Shaping a minibinder against a Chloroflexota cyclase

A tyrosine sits on a helix of the target, a cyclase from Chloroflexota, offering both a ring to pack against and a hydroxyl for hydrogen bonding. The site around it includes hydrophobic side chains, several arginines and a proline-rich loop leading into a strand.

Target sequence: MDNPSKMQQFEKRSIMEGTADKMLAIHSTENAFQQLTPPPIFVRVHRDERTAITHGEVEFTLWVGPIPLHWIVMHEPGPTPHSFVDRMLQGPMAYWRHEHIFTDVEGGVELIDRIEYAHPKGWRGILTRILFNKLGLHGLFFYRHLRTRWLLRK

Starting binder, 88 residues: DDEDDLFEFLEESAELQEEFENGSPDEPLSDEEFEEFFKALIKLFEKFKDEDDEDIEFIFGFFFLVIAFSNPKDADEALELLKEALEN

Predicted structure:
């Protein structure tokens, strides 16, 4: 029987002006990490082996202030044609799977960010609960949705 | 107005991300760049802190928490701002 306290979920949805094609294009640009990540969180990409937004590995360090966190994620197709997943292969969490879903709707496009995650045991889990909690995810994805809305207007 | 201040914050944020990418591989922002961001964040928070909007609370609370954790000289001020943000 799984331990429910170890697996957590986060979801944010926003409807904004634009199209799913344009939203996918924004997420596919070379500088998407820079544009969608708020200071004082910074990304340094070491290796990008993606052949498409839906396929390939990215290796990077996520700097949360002075704390470097090393990640390797696999990009995979999502549940719809305008979607993708980044799933942690190696990193600070015990589990991390992030769906990005873009859906054309009446009056615009819907962005859904859906994350399944779990904290490791021990002192590493203390650190990740400080850095990656629901308050932090709400702030990060509020910024990401606001930034995406702005980029779609351009 | 409010939309102009929001765009300014987003542009400052994008500039800081580019400066990080173009700067030293293992170094976060300079103290000066960090202080400019913190000032912009405070200005935006002061403008929107009385809005009845949970999303505003979350974005400011998150950023002040990270600043308090990241930068000892701003920690006391950031923690006070965090407390204020969470009381909305």
């Amino acid at each position: 029987m799984d331990n429910p306290s170890k697996m957590q979920q986060f979801e944010k949805r926003s409807i904004m002006e634009g199209t799913a094609d344009k939203m996918l294009a924004i997420h596919s640009t070379e500088n998407a990490f820079q544009q969608l990540t708020p200071p004082p969180i910074f990304v340094r990409v070491h290796r990008d082996e993606r052949t498409a937004i839906t396929h390939g590995e990215v290796e990077f360090t996520l700097w949360v202030g002075p704390i470097p966190l090393h990640w390797i994620v696999m990009h995979e197709p999502g549940p719809t044609p305008h979607s993708f997943v980044d799933r942690m292969l190696q990193g600070p969490m015990a589990y991390w799977r992030h769906e990005h879903i873009f859906t054309d709707v009446e009056g615009g496009v819907e962005l859904i960010d859906r994350i399944e995650y779990a904290h490791p045991k021990g002192w590493r889990g203390i650190l990740t609960r400080i850095l990656f909690n629901k308050l932090g995810l709400h702030g990060l994805f509020f910024y990401r949705h606001l930034r995406t809305r702005w980029l779609l207007r351009k | 107005d409010d939309e102009d201040d929001l765009f300014e914050f987003l542009e400052e944020s994008a500039e800081l991300q580019e400066e990080f990418e173009n700067g030293s591989p293992d170094e976060p922002l300079s103290d000066e760049e960090f202080e400019e961001f913190f000032k912009a964040l405070i200005k935006l928070f002061e403008k929107f802190k009385d809005e009845d909007d949970e999303d505003i609370e979350f974005i400011f609370g998150f950023f002040f928490l990270v600043i308090a954790f990241s930068n000892p000289k701003d920690a006391d001020e950031a923690l006070e701002l965090l407390k204020e943000a969470l009381e909305n």

All structures and outcomes here are computed, and none has been checked by experiment.

That tyrosine is the target's Tyr143. The binder's first helix runs past it, reaching from target Trp150 and Arg153 to the strand bearing Phe42 and Arg44. Its second helix touches target Pro39 and Pro40, and its third extends from target Phe142 to Pro66.

Trial 1. If the Ile59Gln variant were built, would it be expected to bind better than the starting design?

Result: Probably not; it is predicted to fall short. Ile59, in the binder's third helix, rests against target Phe142 and Tyr143. With glutamine, the binder has no reliable modelled placement. A polar amide is probably a poor partner for those two rings.

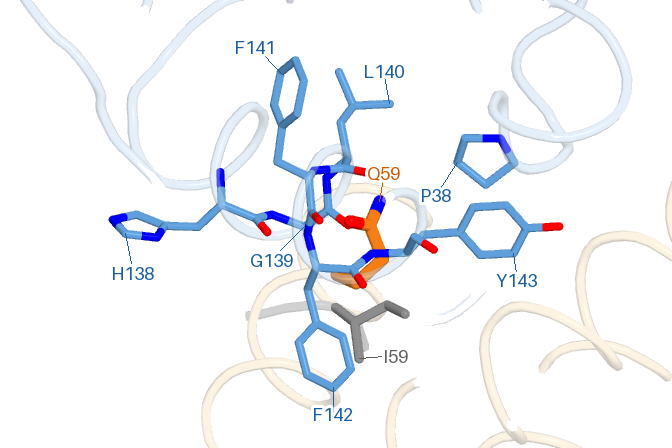
Ile59Gln laid onto the earlier pose near target Phe142 and Tyr143, with the old side chain gray, the new one orange and target residues blue. Here and below, any dashes link polar atoms that lie close in one sampled model; the text follows the consensus of the predictions, so the two can differ.

Trial 2. Would Phe20Tyr + Phe34Met + Ile56Ser bind better or worse than the starting design?

Result: Worse, by prediction. Binder Phe20 lies against target Phe42, Val43, Arg44 and Trp63. Binder Phe34 only grazes target Pro40, and binder Ile56 has no lasting target contact. The variant's position is uncertain, and any of the three changes could be responsible.

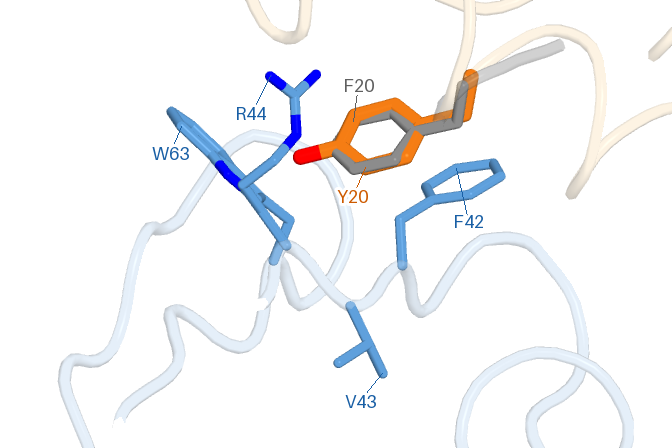
Phe20Tyr beside target Phe42, Val43, Arg44 and Trp63.

Trial 3. For Pro25Arg + Phe62Leu + Ser70Asn, in which direction does predicted binding move, if any?

Result: Downward. In the starting design, Phe62 meets target Ile41, Gly136 and Leu140, Ser70 touches target Pro66, and the loop residue Pro25 brushes target Arg44 and Trp63. The variant yields no trustworthy complex. Leucine may fill the ring's space poorly, although that change is not tested alone.

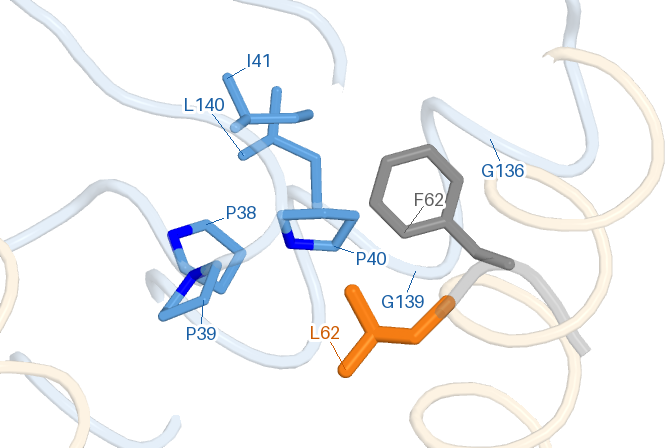
Phe62Leu among target Ile41, Gly136, Gly139 and Leu140.

Trial 4. Does Ile59Pro leave predicted binding intact?

Result: No, it impairs it severely. The isoleucine that meets target Phe142 and Tyr143 is again replaced, and no dependable pose emerges. Proline also lacks the backbone hydrogen that a helix needs for bonding, so distortion of the third helix may explain why it costs more than glutamine.

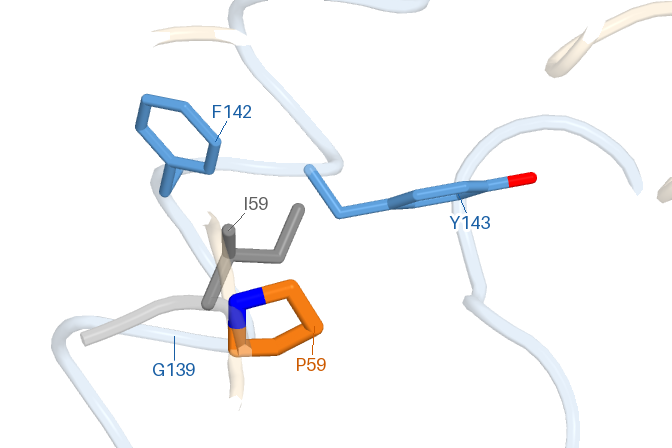
Ile59Pro near target Gly139, Phe142 and Tyr143.

Trial 5. In short, what is the expected effect of Phe9Met + Glu18Ile?

Result: It is expected to diminish binding. On the binder's first helix, Phe9 touches target Tyr143, while Glu18 has no steady partner on the target. Losing contact between two aromatic rings is a plausible cause, but the variant cannot be placed reliably and the two changes are not separated.

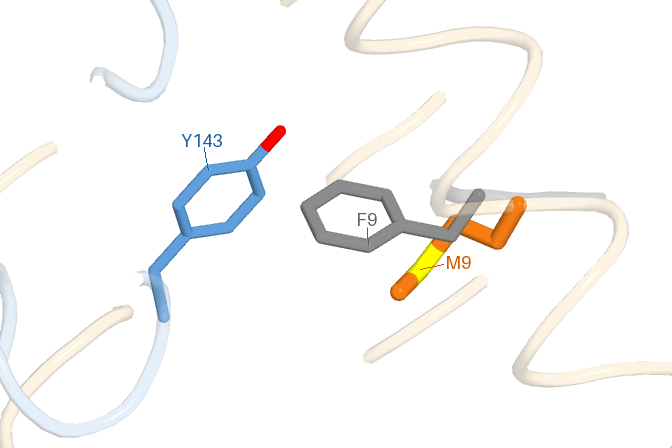
Phe9Met next to target Tyr143.

Trial 6. Up, down or flat: predicted binding after Leu10Val + Phe20Met + Val66Arg?

Result: Down. Binder Leu10 nestles among target Tyr143, Leu146, Arg147 and Trp150, binder Phe20 covers the target strand, and binder Val66 meets target Pro40 and Val64. The new contacts cannot be established. Valine shortens the reach of position 10, and arginine brings bulk and charge to a nonpolar patch; either could contribute.

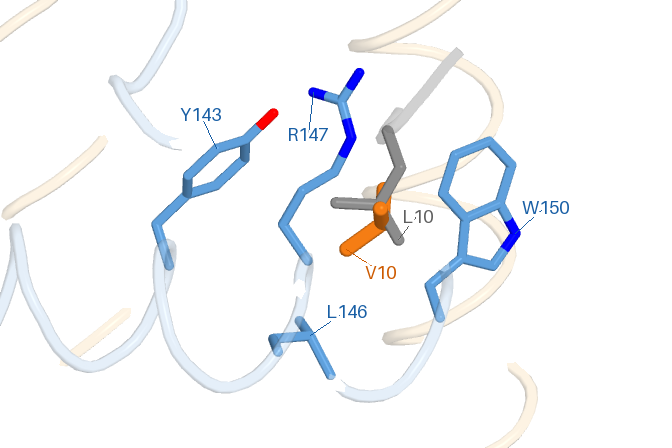
Leu10Val facing target Tyr143, Leu146, Arg147 and Trp150.

Trial 7. If Phe62Val + Phe69Tyr were built, would it beat the starting design?

Result: Probably not; its predicted binding is weaker. Valine removes the ring that meets target Ile41, Gly136 and Leu140, while tyrosine adds a hydroxyl to the ring touching target Ile67. No convincing pose results. Both variants that shrink position 62 have lost ground, which suggests that size matters there, though both carry other changes.

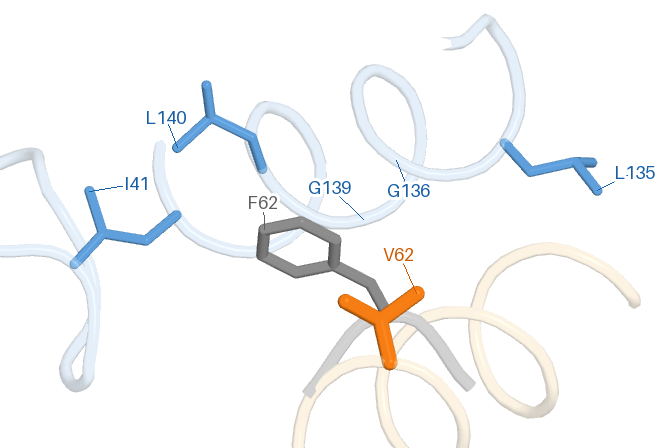
Phe62Val near target Ile41, Leu135, Gly136 and Leu140.

Trial 8. Would Phe62Trp bind better or worse than the starting design?

Result: Better, by prediction, and it becomes the best design so far. Tryptophan keeps the contacts with target Ile41, Gly136 and Leu140 and adds Leu135 and Gly139. Glycines have no side chain, so they probably leave a shallow hollow on the target helix that the broader ring fills more fully. The gain comes even though binder Phe37 loses touch with target Pro40.

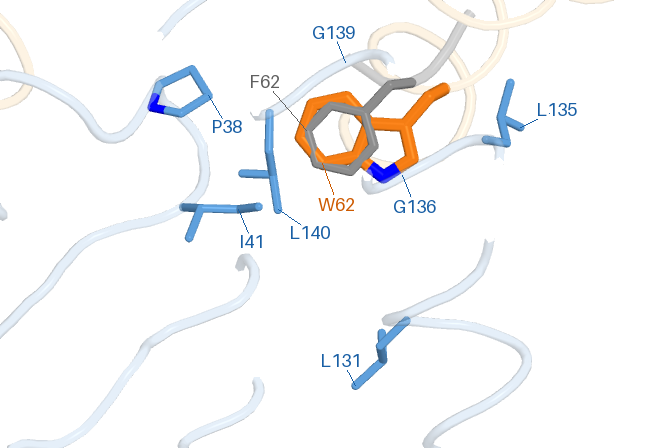
Phe62Trp among target Ile41, Leu135, Gly136, Gly139 and Leu140.

Trial 9. With Gln17Asn + Glu27Gly added to the Trp62 design, which way does predicted binding move, if at all?

Result: Sharply upward, and both changes are kept. In the Trp62 design, Gln17 touches target Pro39 and hydrogen-bonds to target Tyr143 and the backbone of Gln34 and Thr37. The shorter asparagine bonds to the target backbone at Thr37 and Ile41 while resting on Pro39 and Phe42. In the binder's loop, Gly27 skims target Arg44 and Trp63, where glutamate had no steady contact.

The whole binder shifts. Its Glu21 gains contact with target Phe42 and a bond to the Val43 backbone, and its Ser13 trades packing against target Tyr143 for a hydrogen bond. Binder Phe9 leaves target Tyr143, and binder Leu10 leaves target Trp150. A closer fit along the strand may explain the gain, but neither change can take sole credit.

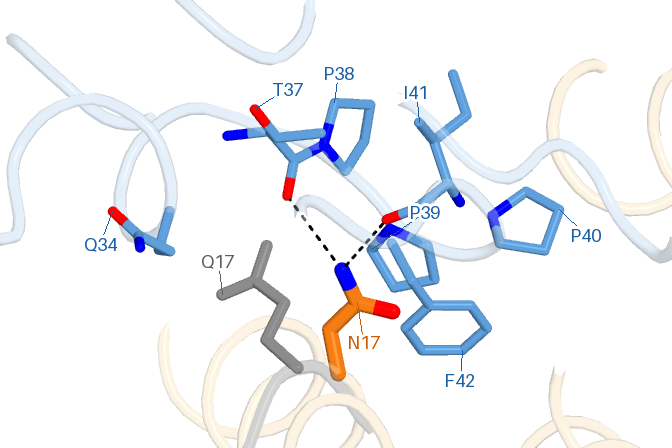
Gln17Asn beside target Thr37, Pro39, Ile41 and Phe42.

Trial 10. Does Phe20Met + Glu21Ser + Ser70Thr preserve the predicted binding of the best design so far?

Result: Yes, and it improves it, so all three carry forward. Met20 keeps the contact with target Phe42 and adds a backbone hydrogen bond to Arg44. Ser21 retains target Gln34 and the bond to the Val43 backbone, but gives up Phe42. Thr70, larger by a methyl group, reaches target Ile67 as well as Val64.

Elsewhere, binder Glu33 gains a salt bridge with target Arg44, binder Phe34 meets target Phe42, and binder Ser13 returns from bonding to packing against target Tyr143. The benefit may be spread across these adjustments. Phe20Met also appears in the unsuccessful trial 6, a reminder that a losing group does not condemn each member.

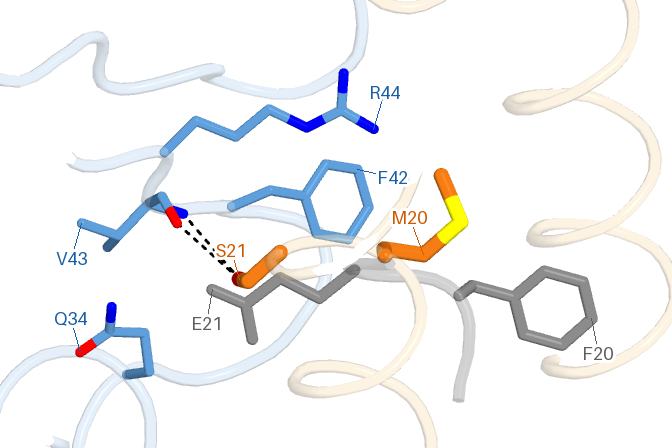
Phe20Met + Glu21Ser alongside target Gln34, Phe42, Val43 and Arg44.

Trial 11. Briefly, what is Pro25Gly expected to do to binding?

Result: Essentially nothing, and it is not kept. Binder Pro25 now has no steady target contact, and glycine only brushes target Arg44. This loop position seems to contribute little to the interface.

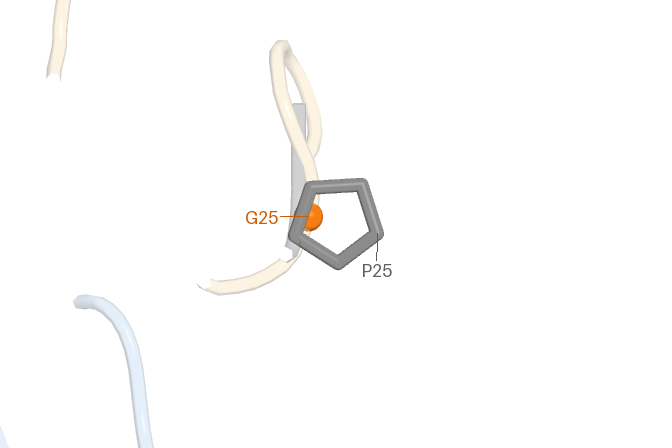
Pro25Gly, with no target residue near enough to be drawn.

Trial 12. Up, down or flat: predicted binding after Phe63Asp?

Result: Far down. Binder Phe63 spans target Pro39 and Tyr143, linking the loop and helix sides of the site. With aspartate, no credible pose is found. The likely cost is twofold: the ring's packing disappears, and a charge would have to shed water to occupy a largely nonpolar space.

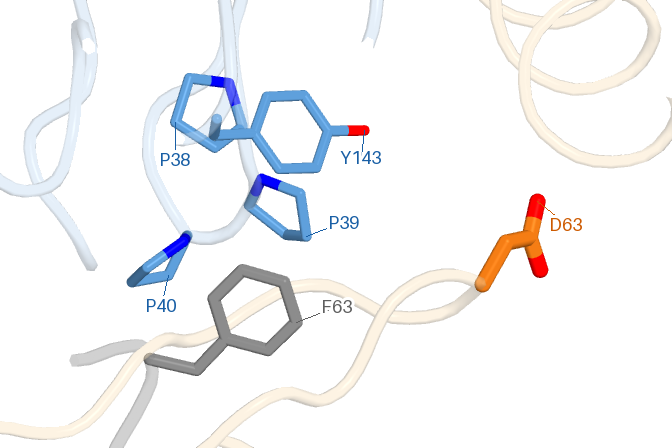
Phe63Asp laid onto the earlier pose near target Pro38, Pro39, Pro40 and Tyr143.

Trial 13. If Glu3Gln + Leu6Arg + Leu10Glu were built, would it beat the best design so far?

Result: Probably not; it is predicted to fall far short. Binder Glu3 forms a salt bridge with target Arg153, both leucines touch target Leu146, and Leu10 also meets target Tyr143. The variant has no reliable placement. Neutralizing the acid while charging two hydrophobic positions probably mismatches this end of the helix, though the share of each is unknown.

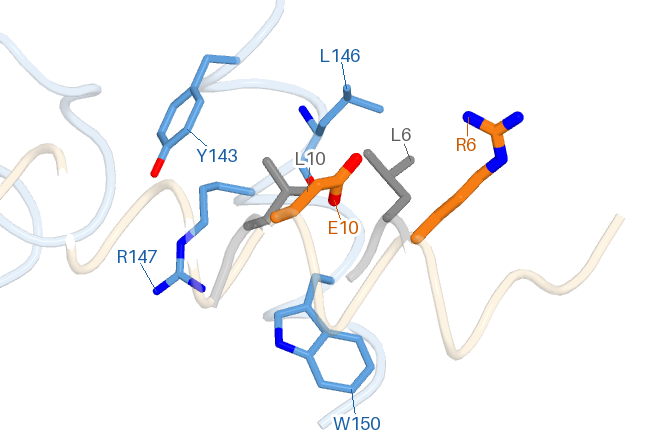
Leu6Arg + Leu10Glu laid onto the earlier pose near target Tyr143, Leu146, Arg147 and Trp150.

Trial 14. Would Ala14Ser + Glu18Gln + Phe34Trp bind better or worse than the best design so far?

Result: Neither; the prediction is about the same, and the changes are dropped. Ser14 hydrogen-bonds to target Arg147, replacing alanine's packing there and its backbone bond to target Tyr143. Gln18 rests on target Gln34, whereas glutamate grazed Asn31. Trp34 keeps target Gly65 and Pro66 but loses Phe42. Other contacts reshuffle: target Trp150, for example, gains binder Glu3 and Leu6 but loses its bond to binder Glu11. Gains and losses appear to cancel.

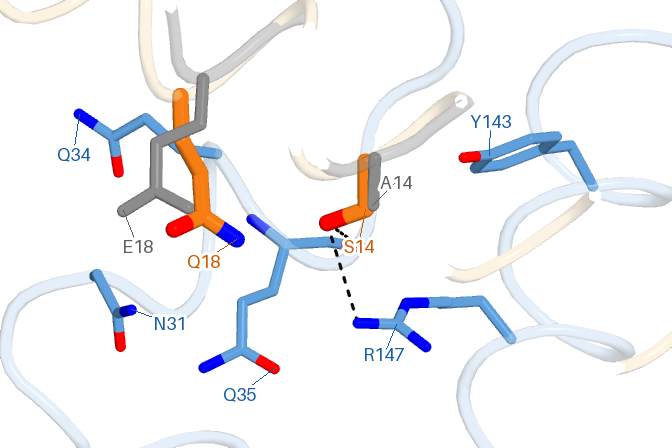
Ala14Ser + Glu18Gln near target Asn31, Gln34, Tyr143 and Arg147.

Trial 15. For Leu10Val + Glu11Asn + Phe34Trp, what is the direction of any change in predicted binding?

Result: Downward. Binder Glu11 forms salt bridges with target Arg147 and Lys154 and a hydrogen bond to Trp150. Neutral asparagine bonds to Arg147 and leans on Trp150, without either salt bridge. Val10 keeps target Tyr143 and Leu146 and adds Arg147, while Trp34 exchanges target Pro66 for Pro40. Binder Asp55 and Ile59 also lose target Leu146 and Tyr143, respectively. The missing charge pairing is a reasonable suspect, but it is not isolated.

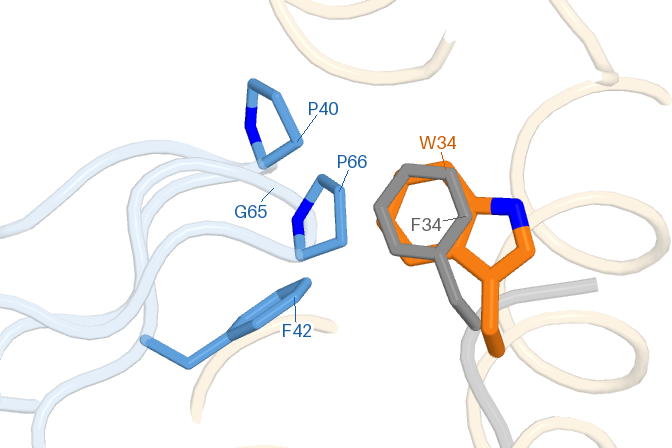
Phe34Trp beside target Pro40, Phe42, Gly65 and Pro66.

Trial 16. Does Leu10Ala + Glu11Arg + Glu18Pro leave predicted binding intact?

Result: No, it impairs it greatly. Without a dependable pose, the reasons must be inferred. Alanine offers less surface than leucine to target Tyr143 and Leu146, and arginine puts a positive charge where glutamate paired with target Arg147 and Lys154. Binder Glu18 hardly reaches target Asn31, but proline there could disturb the first helix.

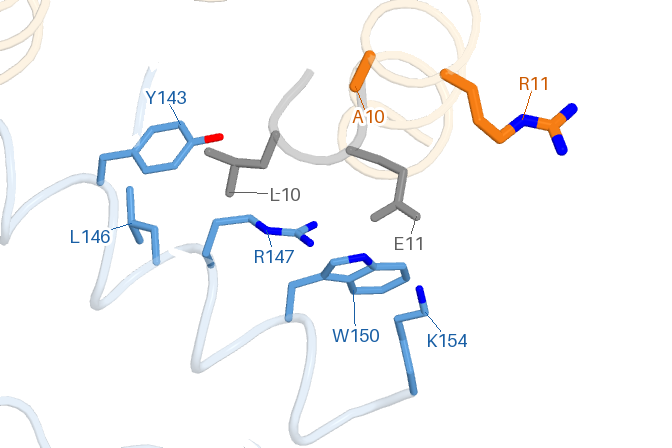
Leu10Ala + Glu11Arg laid onto the earlier pose near target Tyr143, Leu146, Arg147 and Lys154.

The best design overall comes from trial 10 and carries Gln17Asn + Phe20Met + Glu21Ser + Glu27Gly + Phe62Trp + Ser70Thr. Its interface is modelled with confidence, and its predicted binding is far better than that of the starting design.

Final sequence: DDEDDLFEFLEESAELNEEMSNGSPDGPLSDEEFEEFFKALIKLFEKFKDEDDEDIEFIFGWFFLVIAFTNPKDADEALELLKEALEN

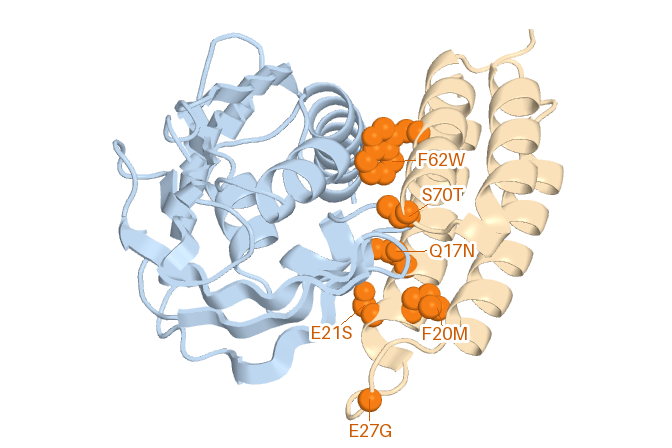
The final complex, with the target pale blue, the binder pale orange and side chains that differ from the start as orange spheres.

Against this target, the predictions favor a hydrophobic center. That means binder Trp62 over target Gly136 and Gly139, binder Ile59 and Phe63 around target Tyr143, and binder Leu6 and Leu10 against target Leu146. The evidence is clearest at positions 59, 62 and 63, each changed alone.

Along the target's loop and strand, they favor short polar side chains that bond to backbone, as binder Asn17 and Ser21 do, with binder Met20 on target Phe42. These arrive in groups that also bring Gly27 and Thr70, so their individual worth is uncertain. At the edges, the favored design pairs binder Glu3 with target Arg153, Glu11 with target Arg147 and Lys154, and Glu33 with target Arg44.

The predictions argue against polar or charged replacements in the hydrophobic center and against proline within the helices. Less conclusively, they also discourage shrinking position 62 or removing the negative charge at position 11.